# Editing a minibinder against a putative pre-16S rRNA nuclease

The target is a putative pre-16S rRNA nuclease from Acidobacteriota.

Target sequence: MTYFKPSLDEIRLPINNYPSRVPSVQERELILKKLPQSGRILSLDIGLKHVGVAVCDELRISVKPLVTLQRGSWKKLLKDTMKLIEEYNVVALVLGLPLNLDGTENEMTSHVKRLYRNYSLSLKIPVFLQDERLTSYEAERLLKAKGYSIREINRHRDQVAAAIILEDFLSRLRAYGFAS

Starting binder sequence: SLLRIELKVHINQFITLGKRLARKIEDKAKGGIPSKKSLEIFKNFVKKNLETIDELIDEIKKE

Co-folded model of the target and the binder:
């Protein structure tokens, strides 16, 4: 849901209203309105069994993998997330948005969008989505390059993927902040 | 303009995802020639992103 009233959609708009906008324009507006200028951001890579977690520093310069949570009920996931938000004084939450490589949606996309809504209703901090295509692959590649075994890769992959999700989000923030 | 910023953001995302996809294709090929399927996936990825860039450029021209 947006901040617009349901009745505003098309009937009250000028005749030359341009069509559905480039998808990222609405996300940019939300980010600029709601994201504090500084403070830690927490990211989640939400899977069916595991949730990878990463966090950045207060100045948003560096990102670190933090922990991998066991996926449970929504109530458990919310409780675990709220504990981390409190412990790290987090000012925003980012959810990785799974998409097919061609950008189309799948069942996991719908699942994460429902979690996005549930988090947005439950948390006092803003929640954002970040395209996570190929982040799991990149996480595995980075761990393999460091010489980790297959077991170590499986143990750490999800939180490293969450770190990559957060790095990609921060890169987008920096682009939004430049007048170039 | 907001559209120029969105174009910059899209280009940055295209480059980032494109590099990751190219690496994945090369890794699957294990030093050999990438499969026809892999090359088609990369071609379609590029085509879709160029279409989005064209749409953004067209919208900027209406400013």
């Amino acid at each position: 849901m947006t901040y617009f009233k349901p009745s505003l959609d098309e009937i009250r708009l000028p005749i030359n209203n341009y069509p559905s906008r480039v998808p990222s324009v609405q996300e940019r507006e939300l980010i600029l309105k709601k994201l504090p200028q500084s403070g830690r951001i927490l990211s989640l890579d939400i899977g069916l069994k595991h949730v990878g977690v990463a966090v950045c520093d207060e100045l948003r310069i560096s990102v670190k993998p933090l922990v991998t949570l066991q996926r449970g009920s929504w109530k458990k996931l919310l409780k675990d997330t709220m504990k981390l938000i409190e412990e790290y004084n987090v000012v925003a939450l980012v959810l990785g948005l799974p998409l097919n490589l061609d950008g189309t949606e799948n069942e996991m996309t719908s699942h994460v969008k429902r979690l996005y809504r549930n988090y947005s209703l439950s948390l006092k901090i803003p929640v954002f989505l970040q395209d996570e295509r190929l982040t799991s692959y990149e996480a595995e590649r980075l761990l393999k390059a460091k010489g980790y075994s297959i077991r170590e890769i499986n143990r750490h992959r999800d939180q490293v993927a969450a770190a990559i999700i957060l790095e990609d989000f921060l890169s987008r923030l920096r682009a939004y902040g430049f007048a170039s | 303009s907001l559209l120029r910023i969105e174009l910059k953001v899209h280009i940055n995302q295209f480059i980032t995802l494109g590099k990751r996809l190219a690496r994945k294709i090369e890794d699957k090929a294990k030093g050999g020639i990438p499969s026809k399927k892999s090359l088609e996936i990369f071609k379609n990825f590029v085509k879709k992103n160029l279409e989005t860039i064209d749409e953004l450029i067209d919208e900027i021209k209406k400013e």

All structures and binding outcomes here are computed, not measured.

## Candidate 1: Glu6Gly, Arg23Glu and Leu56Tyr

With Glu6Gly, Arg23Glu and Leu56Tyr in the binder, predicted binding is weaker than for the starting design, which remains the baseline. In that design, binder Glu6 hydrogen-bonds to target Ser24, and binder Arg23 forms a salt bridge with target Glu138. Binder Leu56 has no consistent partner.

The candidate cannot be placed reliably on the target. Plausibly, glycine gives up contacts and loosens the first helix while the new glutamate repels Glu138.

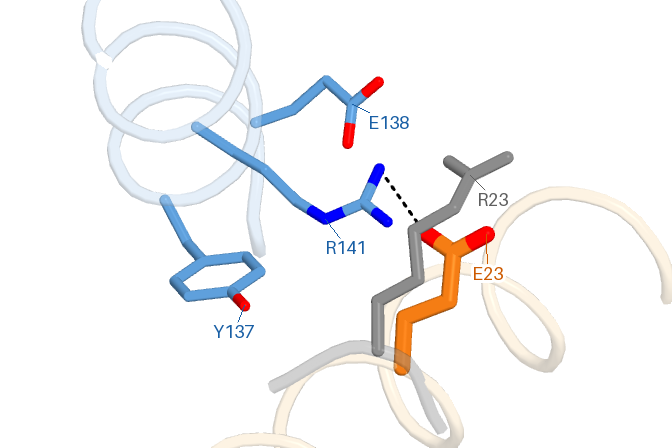
Arg23Glu is shown with the old side chain in gray, the new one in orange, and target Tyr137, Glu138 and Arg141 in blue. Only one of the repeated predictions is pictured each time, with dashes for its possible hydrogen bonds; the text follows the consensus of the predictions, so the two can differ.

## Candidate 2: Asn12Met, Leu21Phe and Arg23Glu

Combining Asn12Met, Leu21Phe and Arg23Glu ranks far lower than the baseline. Binder Asn12 has no regular contact to lose, whereas Leu21 rests against target Leu134. The new binding geometry is uncertain. The charge reversal is again a suspect, and phenylalanine may crowd Leu134, but these effects cannot be separated.

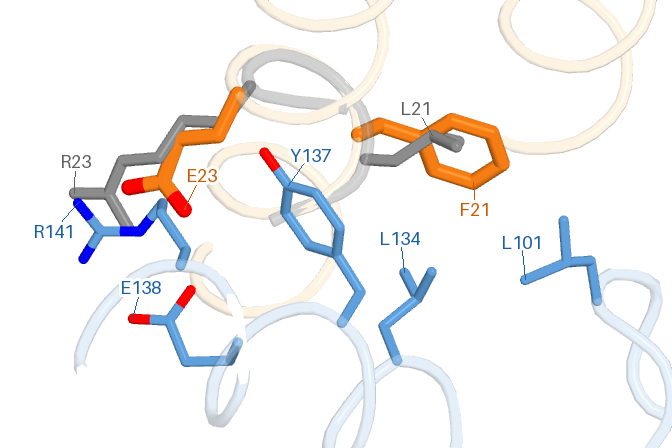
Arg23Glu and Leu21Phe are overlaid on the baseline pose, near target Leu101, Leu134 and Glu138.

## Candidate 3: Leu17Ile

Leu17Ile leaves predicted binding about the same and is not kept. Either isomer lies against target Arg133, whose long side chain offers some nonpolar surface. A hydrogen bond from binder Lys48 to the backbone of target Asp102 disappears at no evident cost.

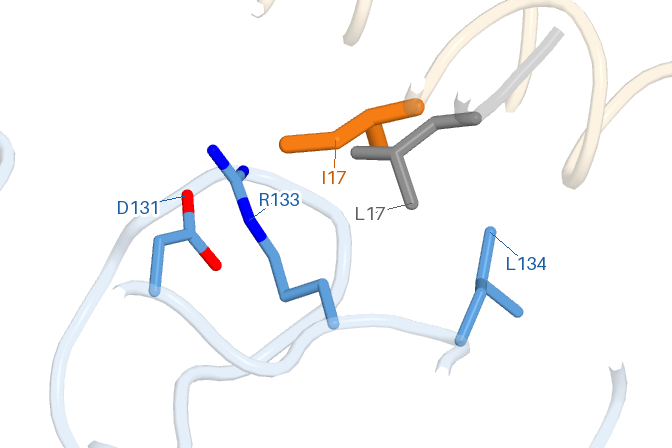
Leu17Ile appears beside target Asp131, Arg133 and Leu134.

## Candidate 4: His10Glu

His10Glu ranks about level with the baseline, which stays unchanged. The histidine, on the first helix, has no steady partner, while glutamate hydrogen-bonds to target Ser24. An exposed hydrogen bond may gain little because it replaces bonds to water.

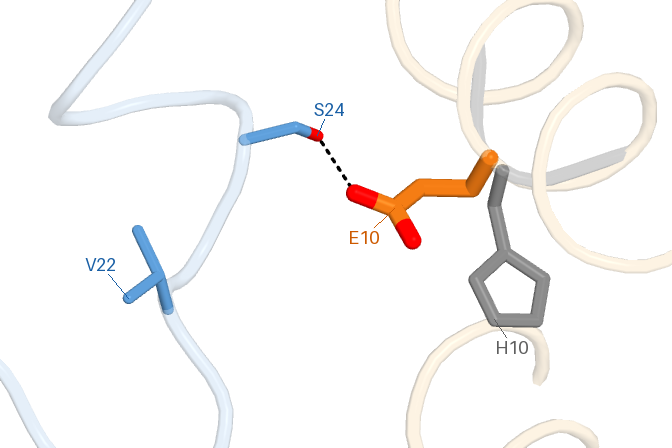
His10Glu is drawn with target Val22 and Ser24.

## Candidate 5: Leu17Ile, Leu21Ala and Lys24Met

Together, Leu17Ile, Leu21Ala and Lys24Met are predicted to improve binding, and all three enter the baseline. Binder Ile17 retains the contact with target Arg133, and the small Ala21 only grazes target Leu101 and Leu134. Where binder Lys24 touched target Tyr137, methionine reaches both Tyr137 and Leu134. Binder Phe45 now meets target Leu101, although Glu6 and Lys48 of the binder give up some contact.

A flexible, uncharged methionine seems suited to this hydrophobic patch, and alanine may make room for the second helix to approach. No edit can take the credit alone.

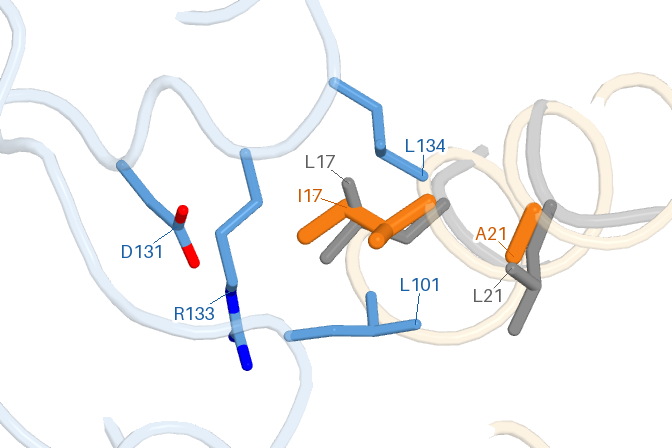
Leu17Ile and Leu21Ala are shown among target Leu101, Asp131, Arg133 and Leu134.

## Candidate 6: Gln13Ile, Met24Ile and Phe45Trp

Computed binding goes down sharply with Gln13Ile, Met24Ile and Phe45Trp. In the baseline, binder Gln13 brushes target Pro23, Gln130 and Arg172, while Met24 and Phe45 of the binder cover the hydrophobic patch. No dependable arrangement emerges for the candidate. Branched isoleucine and bulky tryptophan may fit that patch poorly despite being hydrophobic.

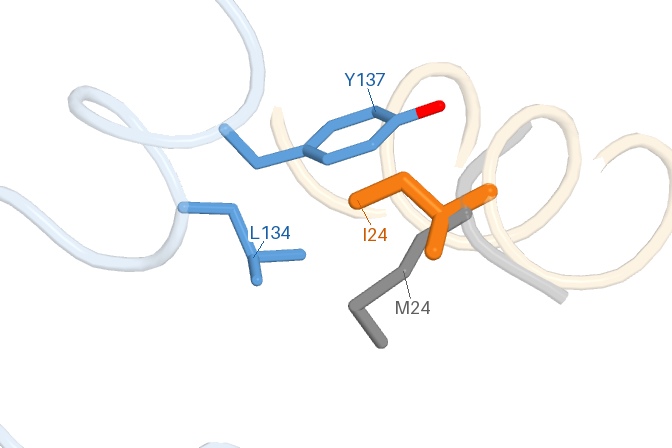
Met24Ile is superimposed on the baseline pose beside target Leu134 and Tyr137.

## Candidate 7: Thr52Ile

Thr52Ile is computed to be roughly neutral and is set aside. Threonine, on the second helix, touches target Val22, whereas isoleucine finds no lasting contact. The Val22 contact therefore seems to contribute little here.

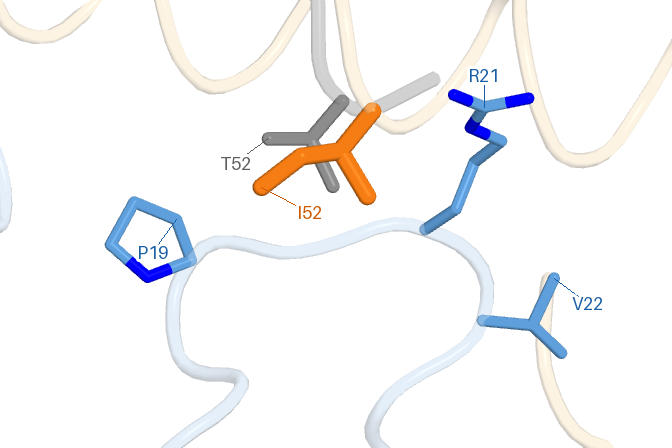
Thr52Ile appears with target Pro19, Arg21 and Val22.

## Candidate 8: Ile5Trp

Ile5Trp is predicted to impair binding. At the start of the first helix, isoleucine leans on target Tyr176, and tryptophan extends this contact to Ala175. Binder Val9 also gains target Ala175, while binder Glu6 gains packing against target Ser24 but loses it against Arg28. The large ring may shift the helix end unfavorably, even as it touches more of the target.

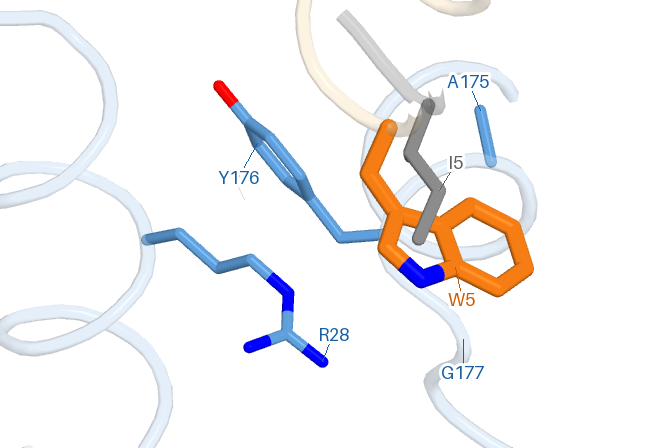
Ile5Trp is shown near target Arg28, Ala175 and Tyr176.

## Candidate 9: Ile5Pro

With Ile5Pro, predicted binding is stronger, and this becomes the baseline. Proline nestles against target Arg28 as well as Tyr176. Binder Glu6 gains a salt bridge to Arg28 and packing against target Ser24, and binder Lys8 reaches target Ala175, while binder Leu2 leaves Arg28.

Proline is often tolerated in a helix's first turn, where its missing amide hydrogen is not needed. Its compact ring may seat this end better than isoleucine or tryptophan does.

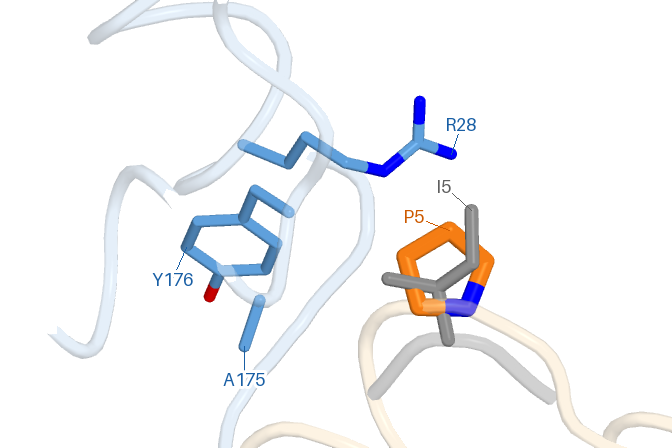
Ile5Pro is shown near target Arg28, Ala175 and Tyr176.

## Candidate 10: His10Glu

On this baseline, His10Glu ranks far lower. Both histidine and glutamate lie against target Pro23, so the contacts do not explain the drop. One possibility is that the carboxylate lacks a compensating partner in this setting. The same edit is neutral in candidate 4, so its effect depends on the surrounding sequence.

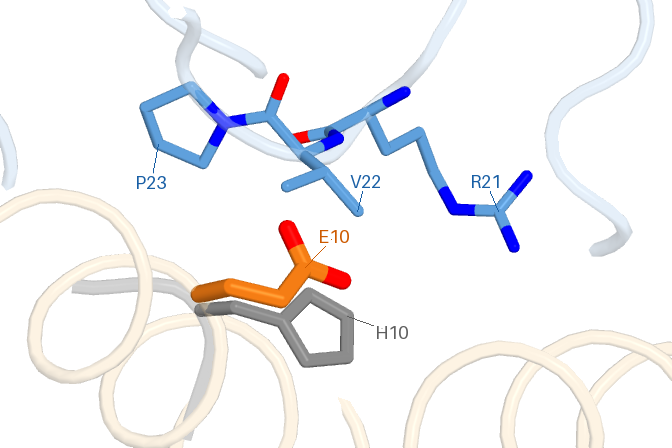
His10Glu is drawn with target Arg21, Val22 and Pro23.

## Candidate 11: Pro5Ile, Ile17Leu and Glu26Leu

The set Pro5Ile, Ile17Leu and Glu26Leu is computed to be strongly unfavorable. Binder position 5 trades its packing against target Arg28 and Tyr176 for glancing contact with Ala175 and Tyr176, and binder Lys8 loses Ala175. Binder Leu17 adds target Leu134, the Lys48 hydrogen bond returns, and position 26 stays off the interface. Losing proline is a likely contributor, given candidate 9, but it is not isolated here.

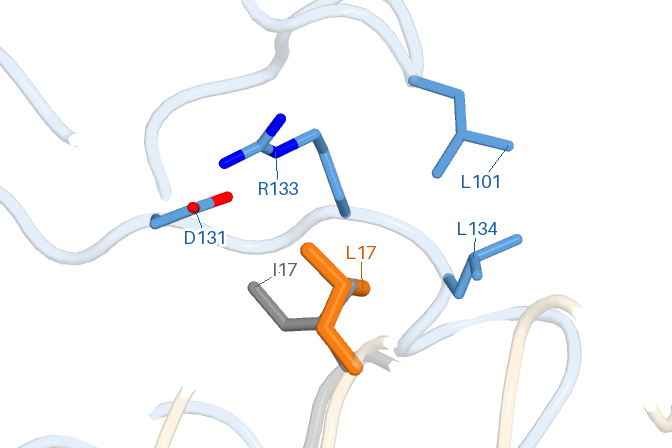
Ile17Leu appears among target Leu101, Asp131, Arg133 and Leu134.

## Candidate 12: Ile41Glu

Ile41Glu makes predicted binding weaker. Isoleucine on the second helix sits against target Leu101, while glutamate only skims Leu101 and its neighbor Asp102. The likely cost is lost hydrophobic packing, perhaps compounded by bringing two acidic groups near each other.

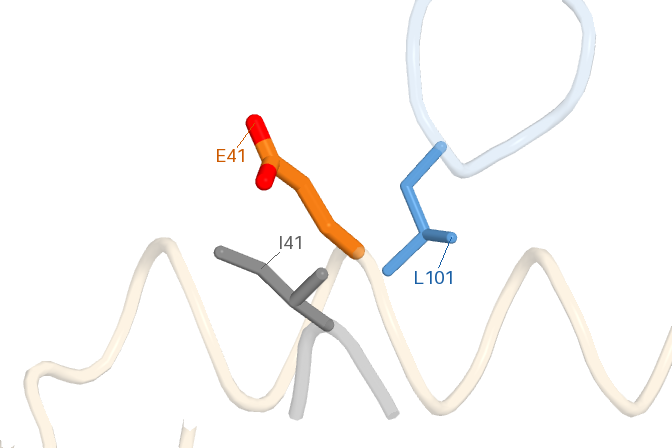
Ile41Glu is shown beside target Leu101.

## Candidate 13: Arg4Pro, Val9Ile and Arg20Pro

Arg4Pro, Val9Ile and Arg20Pro send computed binding far down. In the baseline, binder Arg4 is a loop residue with no steady partner, and Val9 fits among target Pro23, Arg172, Ala175 and Tyr176. Binder Arg20 runs along target Leu134 and Glu138 and forms a salt bridge with Asp168.

The candidate's placement is unresolved. Proline at position 20 cannot make that bridge and probably distorts the middle of the helix.

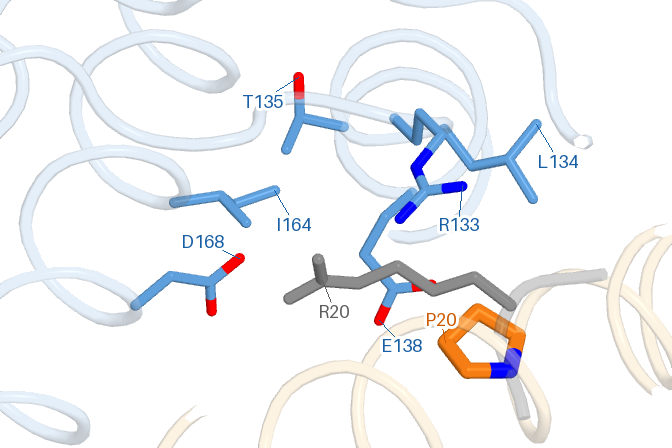
Arg20Pro is overlaid on the baseline pose, with target Leu134, Glu138 and Asp168 nearby.

## Candidate 14: Pro5Glu, Val9Ile and Arg20Phe

Predicted binding is much weaker with Pro5Glu, Val9Ile and Arg20Phe. Again there is no trustworthy complex to inspect. Phenylalanine suits a helix better than proline but is equally unable to pair with the charge of target Asp168. However, both candidates that replace binder Arg20 also enlarge Val9, and this one removes Pro5, so the cause remains open.

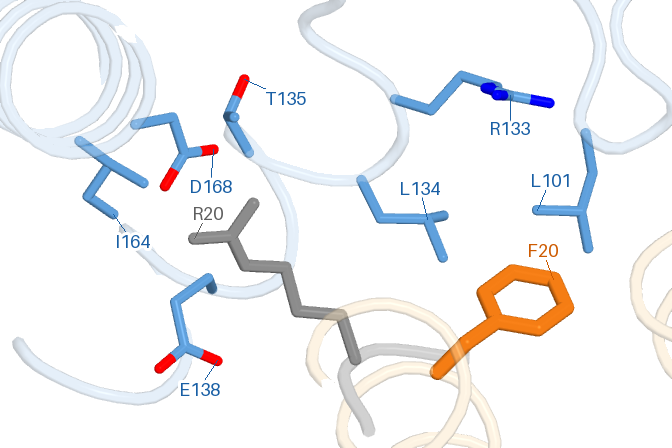
Arg20Phe is superimposed on the baseline pose among target Leu134, Glu138, Ile164 and Asp168.

## Candidate 15: His10Glu, Asn49Glu and Thr52Ile

The candidate carrying His10Glu, Asn49Glu and Thr52Ile ranks higher and becomes the baseline. All three new side chains converge on target Arg21. Binder position 10 leaves target Pro23 to form a salt bridge with Arg21 and a hydrogen bond with Ser24. Position 49, previously unengaged, bridges to target Arg21 and Arg133, and position 52 moves from target Val22 to lie against Arg21. The binder also gains hydrogen bonds from Glu6 to target Ser24 and from Gln13 to target Asp131.

Neither His10Glu nor Thr52Ile helps when tried singly. The three may cooperate to enclose the arginine, although Asn49Glu is never tested alone and could supply much of the gain.

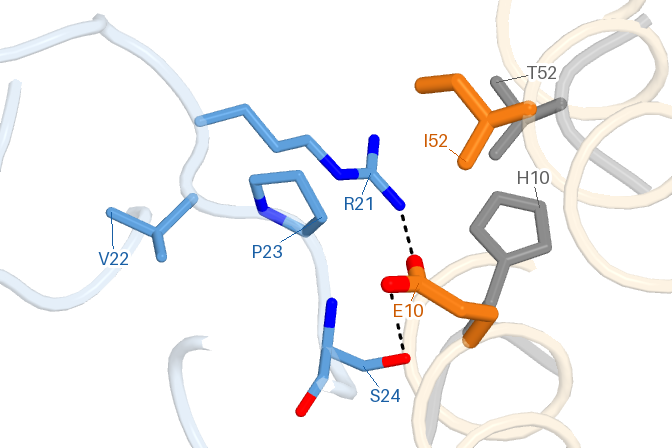
His10Glu and Thr52Ile are drawn with target Arg21, Val22, Pro23 and Ser24.

## Candidate 16: Pro5Ala, Ile17Met and Leu56Glu

Pro5Ala, Ile17Met and Leu56Glu are jointly predicted to impair binding. Alanine keeps target Tyr176 but loses Arg28, and methionine retains target Arg133. Where binder Leu56 only brushed target Ser24 and Val25, glutamate engages Pro23 and Ser24 and forms a salt bridge with Arg21.

Binder Glu55 and Glu10 gain bridges to target Arg21 and Arg172, respectively, but binder Glu49 loses Arg21. The acids may simply compete for that arginine, adding too little to offset the loss of proline.

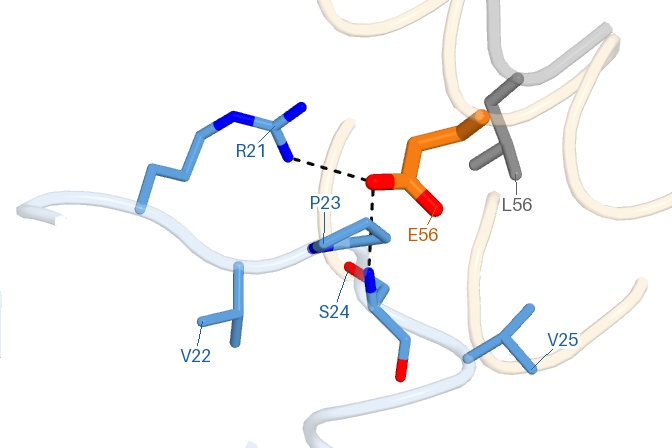
Leu56Glu appears alongside target Arg21, Pro23, Ser24 and Val25.

## Candidate 17: Glu6Gln, Arg23Pro and Asp27Ser

With Glu6Gln, Arg23Pro and Asp27Ser, the design ranks far below the baseline. Binder position 6 exchanges target Ser24, Val25 and the Arg28 salt bridge for a contact with Pro23. The new proline forfeits the bridge to target Glu138, while serine preserves a hydrogen bond to target Tyr137. Binder Pro5 and Glu10 also lose contacts. New backbone hydrogen bonds to Tyr137 apparently cannot make up for the missing charge pairs and probable helix strain.

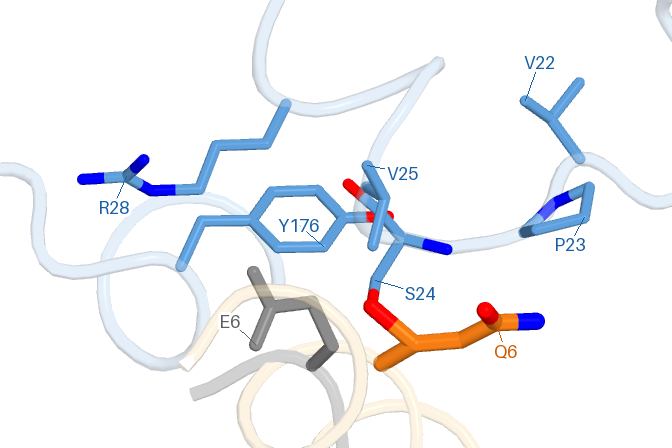
Glu6Gln is shown with target Pro23, Ser24, Val25 and Arg28.

## Candidate 18: Lys48Asn

Computed binding is essentially unchanged by Lys48Asn, so lysine stays. Lysine scarcely reaches target Asp102, whereas asparagine rests against it and hydrogen-bonds to its backbone. As in candidate 3, a bond to this loop seems to matter little.

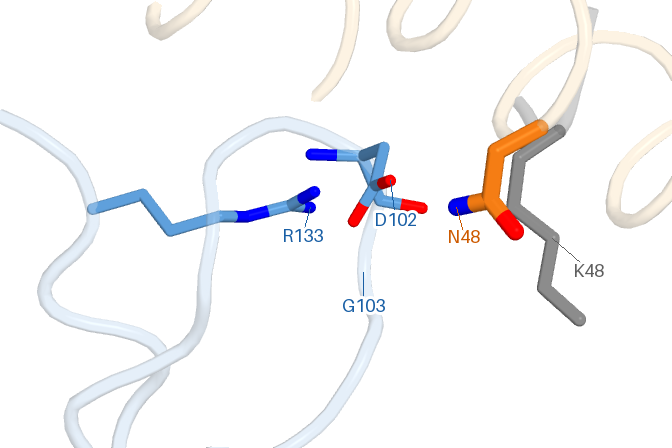
Lys48Asn is drawn near target Asp102, Gly103 and Arg133.

## The final design

Candidate 15 is the best overall and ranks far higher than the start, with a confidently predicted interface. It carries Ile5Pro, His10Glu, Leu17Ile, Leu21Ala, Lys24Met, Asn49Glu and Thr52Ile.

Final binder sequence: SLLRPELKVEINQFITIGKRAARMIEDKAKGGIPSKKSLEIFKNFVKKELEIIDELIDEIKKE

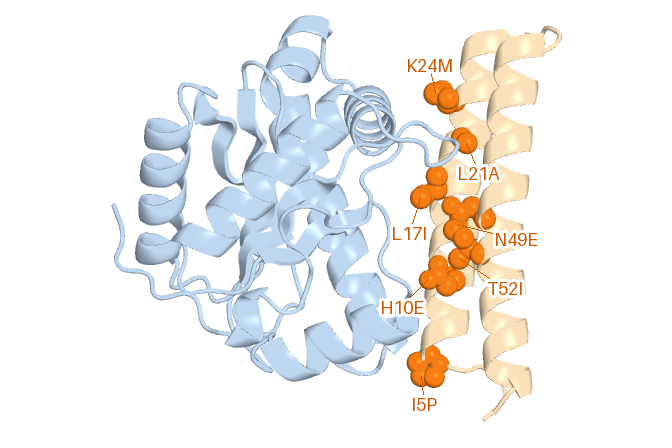
The whole final complex shows the target in pale blue and the binder in pale orange, with side chains that differ from the start as orange spheres.

## What this target wants from a binder

At the start of the first helix, the predictions favor proline at binder position 5, against target Arg28 and Tyr176. This is the only gain traced to a single edit. Beside it, an acidic Glu6 pairs with target Arg28, and a compact Val9 meets target Arg172, Ala175 and Tyr176.

Around target Leu101, Arg133, Leu134 and Tyr137, they favor nonpolar binder residues: isoleucine or leucine at 17, small Ala21 together with flexible Met24, and Ile41 and Phe45 from the second helix.

The favored charges complement the target's. Binder Arg20 and Arg23 face target Asp168 and Glu138, while binder Glu10, Glu49 and Ile52 surround target Arg21 as a group. Binder Gln13 and Asp27 add hydrogen bonds to target Asp131 and Tyr137. Most of this evidence comes from combined edits.

The predictions argue against tryptophan at binder position 5, an acid at 41, and Glu10 without its partners. Less directly, they disfavor proline deep in the first helix and the loss of Glu6, Arg20 or Arg23. Added contacts alone are no assurance of stronger predicted binding.